User: Which surface of the bacterial TM0996/MTH895 family glutaredoxin-like protein does this antibody Fv cover?

Target: MEIKVLGTGCNNCKKTKAVVADAIKELGLDVAVTEVQDIPSIMAYGVMSTPAIVIDEKVVSTGRVPAKSQVIQMIRQAS

Starting Fv: VH: EVTLKESGPALVKPTQTLTLTCTFSGFSATDLHIGVGWIRQPPGKALEWLANIAVKGPDAYNPSLKNRLTISKDTSKNQVVLTMTNMDPVDTATYYCARITLIAIDVWGQGTMVTVSS VL: DIQMTQSPSSLSASVGDRVTITCLASEDIDIFLAWYQQKPGKAPKLLIYAASTLQSGVPSRFSGSGSGTDYTLTISSLQPEDFATYYCQQNYDEYPTFGGGTKVEIK

Model: It covers a patch of loops and an adjoining helix. All structures and binding outcomes here are computed predictions, with no assay behind them. Numbering runs sequentially along each chain.

Heavy-chain His33, Ala54, Ile100 and Leu102 gather around a hydrophobic area formed by target Ile42, Met43 and Met48. Light-chain Asp30, Phe32 and Tyr92 meet the loop bearing target Thr8 and Cys10, while light-chain Glu94 makes a salt bridge with target Arg64. Each round is compared with the reference, the best design so far.

User: Is binding diminished by heavy-chain p.His33Ser, p.Thr101Ile and p.Leu102Phe together?

Model: Yes, predicted binding is diminished. In the reference heavy chain, His33 of CDR-H1 rests on target Met43. In CDR-H3, Thr101 grazes target Met43 and Met48, and Leu102 nestles against Ile42, Met43, Met48 and Ser49. The variant cannot be placed reliably, so its contacts are unknown. Larger side chains may crowd the methionines, but no single swap can be blamed.

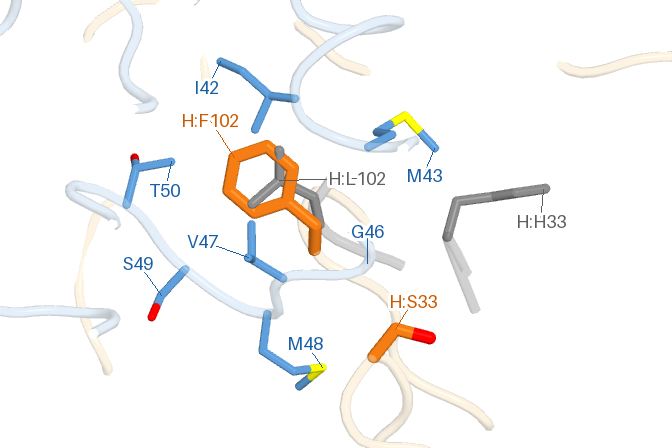
Heavy-chain p.Leu102Phe and p.His33Ser are shown with old side chains gray, new ones orange, and target residues, including Ile42, Met43 and Met48, blue. In every panel, a dashed line is a polar contact in that particular model; only those that persist from model to model count as bonds in the text.

User: Tell me plainly whether combining heavy-chain p.Leu32Thr, p.Lys56Val and p.Thr101Val helps or harms.

Model: It harms predicted binding. In the reference, heavy-chain Leu32 shares a backbone hydrogen bond with target Gly46, and heavy-chain Lys56 leans on target Val59. All three replacements branch close to the backbone and might alter the loops, but without a trustworthy pose the cause stays open.

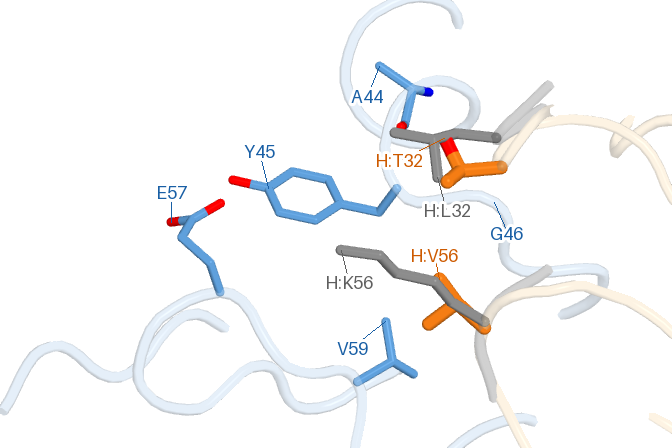
Heavy-chain p.Lys56Val and p.Leu32Thr are overlaid on the reference pose near target Tyr45, Gly46 and Val59.

User: Would heavy-chain p.Leu32Val and p.Ile103Leu with light-chain p.Tyr95Thr be considered affinity-maturing?

Model: Yes, modelled affinity improves, and this becomes the reference. Heavy-chain Leu103 settles against target Ile39, which isoleucine only brushed, perhaps because leucine's bulk lies farther out. Heavy-chain Val32 gives up the backbone bond to target Gly46, and light-chain Thr95 loses tyrosine's faint contact with target Arg64.

Elsewhere, light-chain Asp30 gains contact with target Cys10, and light-chain Glu94 adds a backbone hydrogen bond to target Gly63 and lies against Arg64. The credit belongs to the swaps as a group.

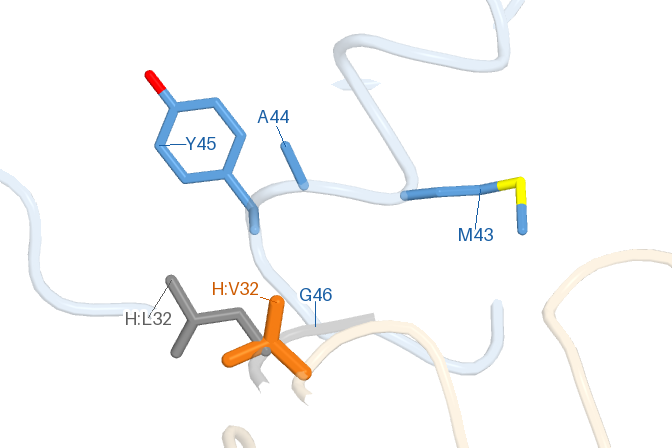
Heavy-chain p.Leu32Val is shown beside target Met43, Ala44, Tyr45 and Gly46.

User: Might heavy-chain p.Leu102Val and p.Leu103Trp with light-chain p.Tyr92Trp bind more poorly?

Model: Yes, far poorer binding is expected. Both reference leucines contact target Ile39, with heavy-chain Leu102 also spanning the methionine patch. Light-chain Tyr92 lies against target Cys10 and Asn12, hydrogen-bonding to the latter's backbone. No dependable pose emerges for the variant. Valine may be too short, or the tryptophans too bulky.

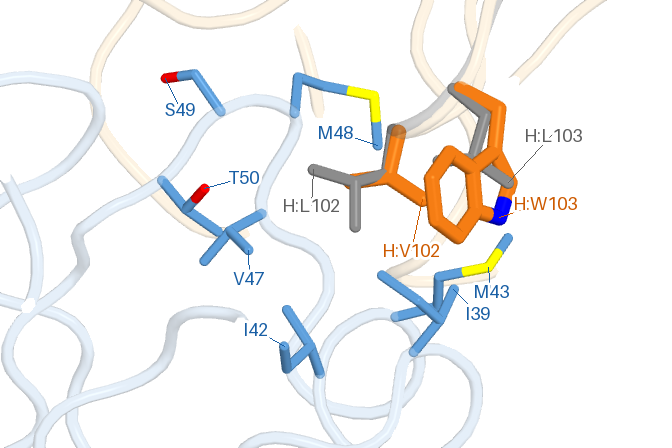
Heavy-chain p.Leu102Val and p.Leu103Trp are overlaid on the reference pose near target Ile39, Ile42, Met43 and Met48.

User: Are heavy-chain p.Gly57Ser and p.Leu102Gln with light-chain p.Tyr92Gln predicted to strengthen binding?

Model: No, predicted binding is much weaker, and the variant's placement is uncertain. Heavy-chain Gly57 only skims target Val59 in the reference, whereas the other two positions are well engaged. A polar amide replacing leucine among the target's methionines is plausibly costly, though this round does not isolate it.

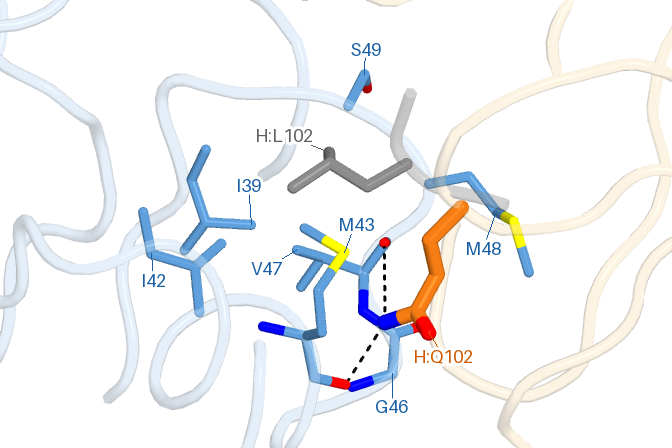
Heavy-chain p.Leu102Gln is shown among target Ile39, Ile42, Met43 and Met48.

User: Does heavy-chain p.Gly57Val retain, exceed or fall short of the reference's binding?

Model: It far exceeds it in the prediction and becomes the reference. Where glycine in CDR-H2 only skimmed target Val59, valine lightly touches Gly46, Val47, Met48, Val59 and Thr62. Heavy-chain Leu102 gains target Val47, and light-chain Tyr92 gains a hydrogen bond to target Asn12. Light-chain Glu94 trades its backbone bond with target Gly63 for contact with Thr62.

Valine may fill a shallow, largely hydrophobic gap, and may also steady a loop that glycine leaves flexible.

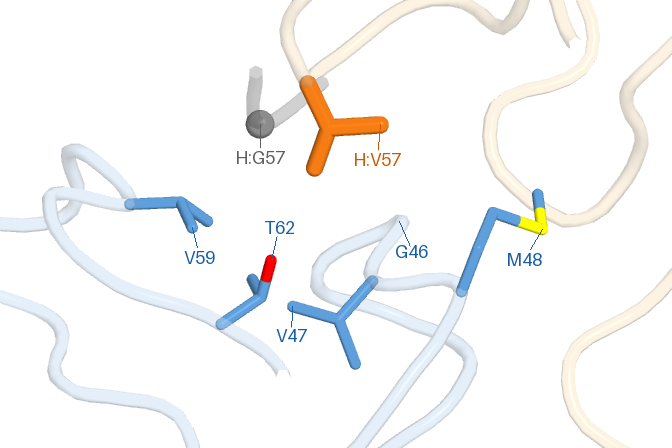
Heavy-chain p.Gly57Val is shown with target Gly46, Val47, Met48, Val59 and Thr62.

User: Is binding diminished in the light-chain p.Tyr92Val variant?

Model: Yes, computed binding drops. This CDR-L3 tyrosine rests on target Cys10 and hydrogen-bonds to Asn12, whereas valine merely brushes Ser49, Thr50 and Pro51. It has no hydroxyl and apparently too little reach. Heavy-chain Lys56 also loses its packing against target Gly46, as does light-chain Glu94 against target Thr62.

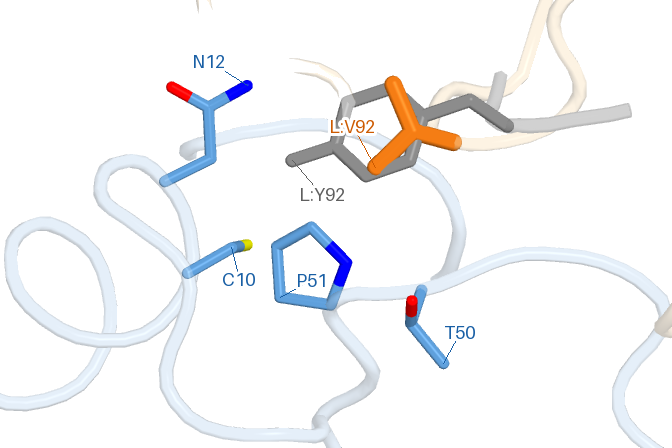
Light-chain p.Tyr92Val is shown near target Cys10, Asn12, Thr50 and Pro51.

User: Does heavy-chain p.Ala104Glu help or harm?

Model: It harms modelled binding. Neither side chain makes lasting contact with the target. Heavy-chain Val57 settles onto target Val47 and Val59, while light-chain Glu94 slips from target Thr62. These shifts do not clearly explain the loss, and the added charge may act indirectly through CDR-H3.

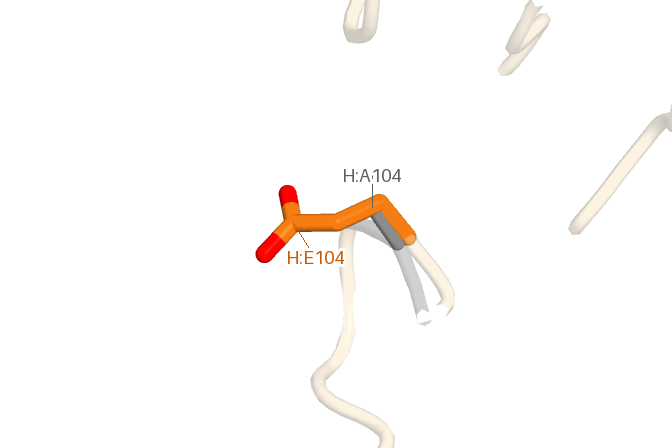
Heavy-chain p.Ala104Glu is shown with no target residue close enough to draw.

User: Would light-chain p.Tyr92Asp count as affinity-maturing?

Model: No, it erodes predicted affinity. Aspartate only grazes target Asn12, Ser49, Thr50 and Gly63, giving up tyrosine's Cys10 contact and Asn12 hydrogen bond. Light-chain Glu94 regains its bond to target Gly63 but leaves Thr62, and heavy-chain Val57 closes on target Val47. Taken with valine, this suggests that a short side chain, polar or not, cannot replace the tyrosine.

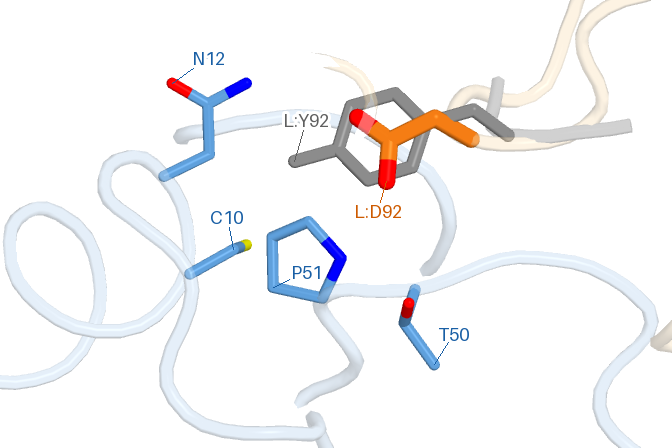
Light-chain p.Tyr92Asp is shown beside target Cys10, Asn12, Thr50 and Pro51.

User: Might heavy-chain p.Lys56Ile be expected to bind more poorly?

Model: No, similar binding is expected, and the reference keeps lysine. Both residues lie against target Gly46, and isoleucine adds Val59. Heavy-chain Val57 gains packing with target Met48, while heavy-chain Leu102 loses target Val47. The positive charge seems dispensable here.

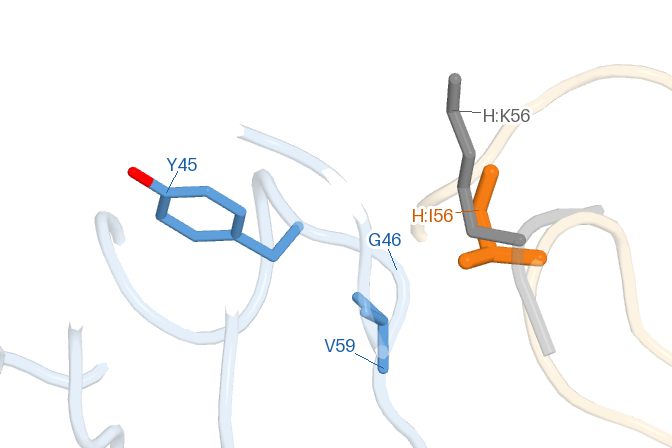
Heavy-chain p.Lys56Ile is shown with target Tyr45, Gly46 and Val59.

User: Is heavy-chain p.Thr101Val alone predicted to bind more strongly?

Model: No, it is predicted to bind far more weakly. Threonine only brushes target Met43 and Met48, yet with valine the complex cannot be modelled convincingly. The two are almost the same shape, with a methyl replacing a hydroxyl. That hydroxyl may support the conformation of CDR-H3, although the target contacts do not show this.

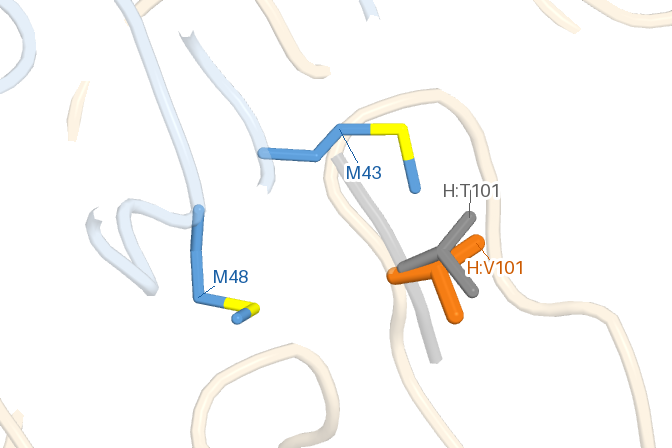
Heavy-chain p.Thr101Val is shown beside target Met43 and Met48.

User: Determine whether light-chain p.Asn91Phe retains, exceeds or falls short of the reference's binding.

Model: Its computed binding falls short. Both residues make only glancing contact with target Met48, and light-chain Glu94 loses its packing with target Thr62. The ring gains no real hold and may crowd CDR-L3.

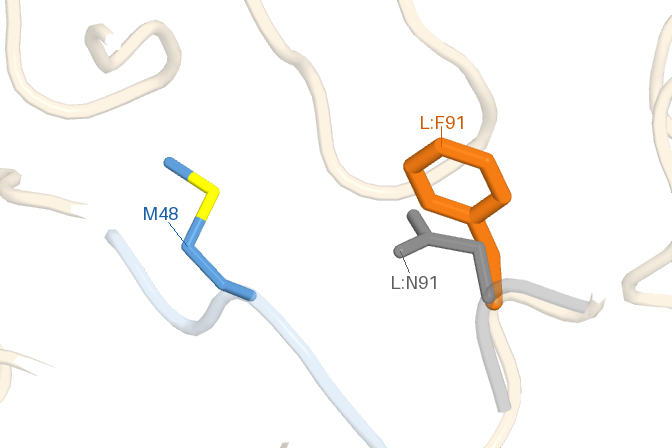
Light-chain p.Asn91Phe is shown near target Met48.

User: Is binding diminished with heavy-chain p.Thr101Tyr?

Model: Yes, predicted binding is greatly diminished. Threonine sits lightly against target Met43 and Met48, and the tyrosine variant yields no reliable arrangement to compare. If a hydroxyl matters here, one at the tip of a large ring seems no substitute.

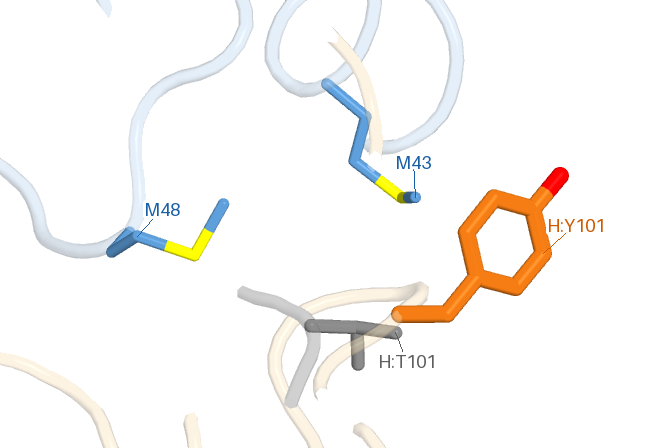
Heavy-chain p.Thr101Tyr is shown with target Met43 and Met48.

User: Tell me whether heavy-chain p.Ala54Leu with light-chain p.Phe32Leu and p.Asp93Pro helps or harms.

Model: It severely harms predicted binding. In the reference, heavy-chain Ala54 abuts target Met48, light-chain Phe32 covers target Thr8 and Ile39, and light-chain Asp93 skims target Ser49 and Gly63. The variant's contacts are unresolved. Crowding, loss of the aromatic face or proline's backbone constraint could each contribute.

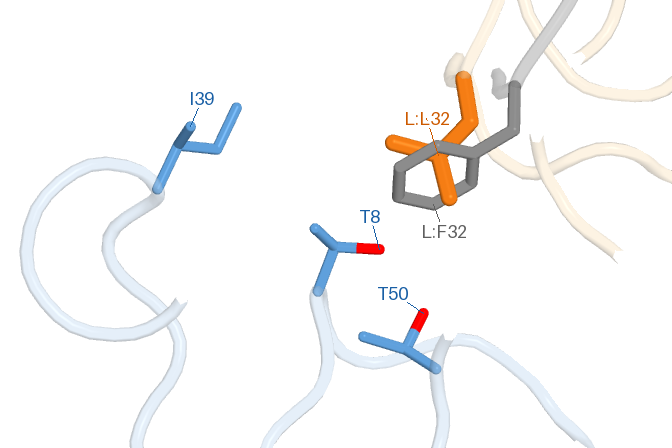
Light-chain p.Phe32Leu is shown near target Thr8, Ile39 and Thr50.

User: Would heavy-chain p.His33Arg be an affinity-maturing swap?

Model: Yes, predicted affinity rises, and this becomes the reference. Histidine by now only grazes target Met43, Ala44 and Met48, whereas arginine lies against Met43. No salt bridge appears, so its long, flexible stem may matter more than its charge. Heavy-chain Val32 also settles onto target Gly46, although heavy-chain Leu102 loses packing with target Val47, and light-chain Glu94 with target Thr62.

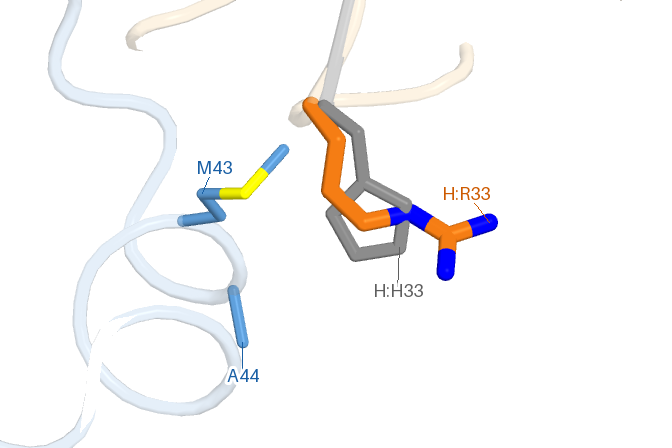
Heavy-chain p.His33Arg is shown beside target Met43 and Ala44.

User: Might heavy-chain p.Ile34Trp bind more poorly?

Model: Yes, poorer binding is expected. Isoleucine has faint contact with target Met48, and tryptophan adds only a brush with Met43. Meanwhile heavy-chain Leu103 loses its hold on target Met43, and light-chain Tyr92 on target Cys10, suggesting that the bulk shifts other loops.

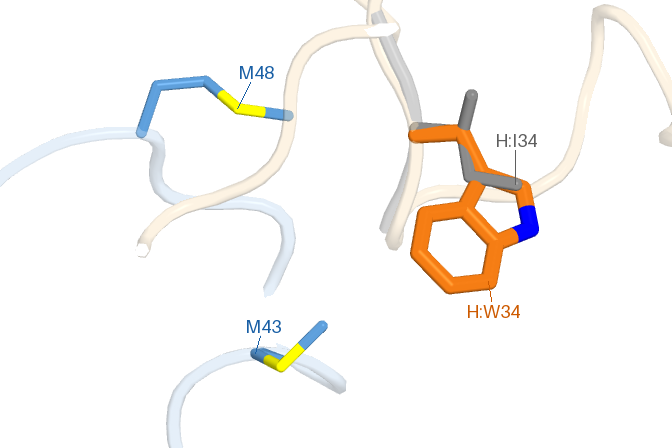
Heavy-chain p.Ile34Trp is shown near target Met43 and Met48.

User: On this reference, is heavy-chain p.Thr101Tyr predicted to bind more strongly?

Model: No, predicted binding is again far weaker. Threonine now rests on target Met43, and so does tyrosine. However, heavy-chain Leu102 loses its packing with target Ile42, Met48 and Ser49. New contacts from heavy-chain Leu103 to target Met48 and light-chain Tyr92 to target Pro51 do not compensate. The ring probably dislodges its neighbour from the hydrophobic patch.

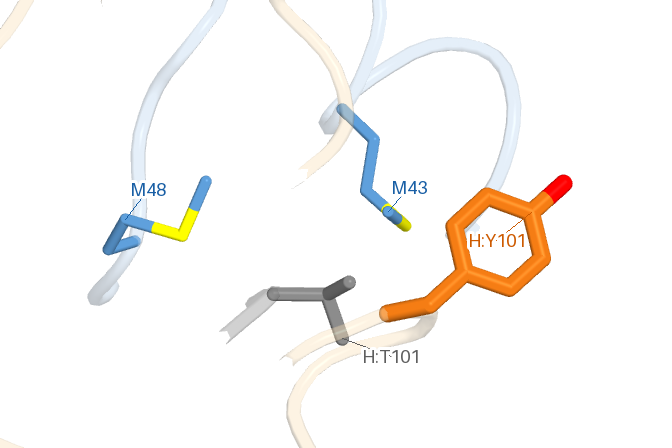
Heavy-chain p.Thr101Tyr is shown beside target Met43 and Met48.

User: Which design is best overall?

Model: The one carrying heavy-chain p.Leu32Val, p.His33Arg, p.Gly57Val and p.Ile103Leu with light-chain p.Tyr95Thr. It is predicted to bind far better than the start, with a confidently modelled interface.

Final Fv: VH: EVTLKESGPALVKPTQTLTLTCTFSGFSATDVRIGVGWIRQPPGKALEWLANIAVKVPDAYNPSLKNRLTISKDTSKNQVVLTMTNMDPVDTATYYCARITLLAIDVWGQGTMVTVSS VL: DIQMTQSPSSLSASVGDRVTITCLASEDIDIFLAWYQQKPGKAPKLLIYAASTLQSGVPSRFSGSGSGTDYTLTISSLQPEDFATYYCQQNYDETPTFGGGTKVEIK

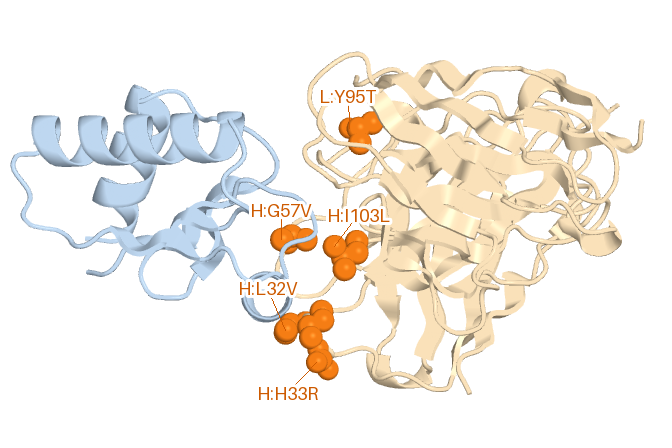
The whole final complex is shown with the target pale blue, the binder pale orange and side chains that differ from the start as orange spheres.

User: What does this target want from a binder?

Model: The predictions favor closely fitted hydrophobic cover over target Ile39, Ile42, Met43 and Met48. Heavy-chain Leu102 is central, supported by Ala54, Ile100, Leu103 and the long Arg33. They also favor a compact hydrophobic valine at heavy-chain position 57 and threonine at 101, while 56 accepts lysine or isoleucine.

On the light chain, the favored design keeps aromatic Phe32 against target Thr8 and Ile39, and Tyr92 reaching target Cys10 and Asn12. Its acidic Asp30 hydrogen-bonds to target Thr8, and its Glu94 pairs with target Thr62 and Arg64.

The predictions disfavor valine or tyrosine at heavy-chain 101, glutamate at heavy-chain 104, short side chains at light-chain 92, and large rings at heavy-chain 34 or light-chain 91. Keeping heavy-chain Leu102 also looks prudent, though its replacements appear only alongside other swaps.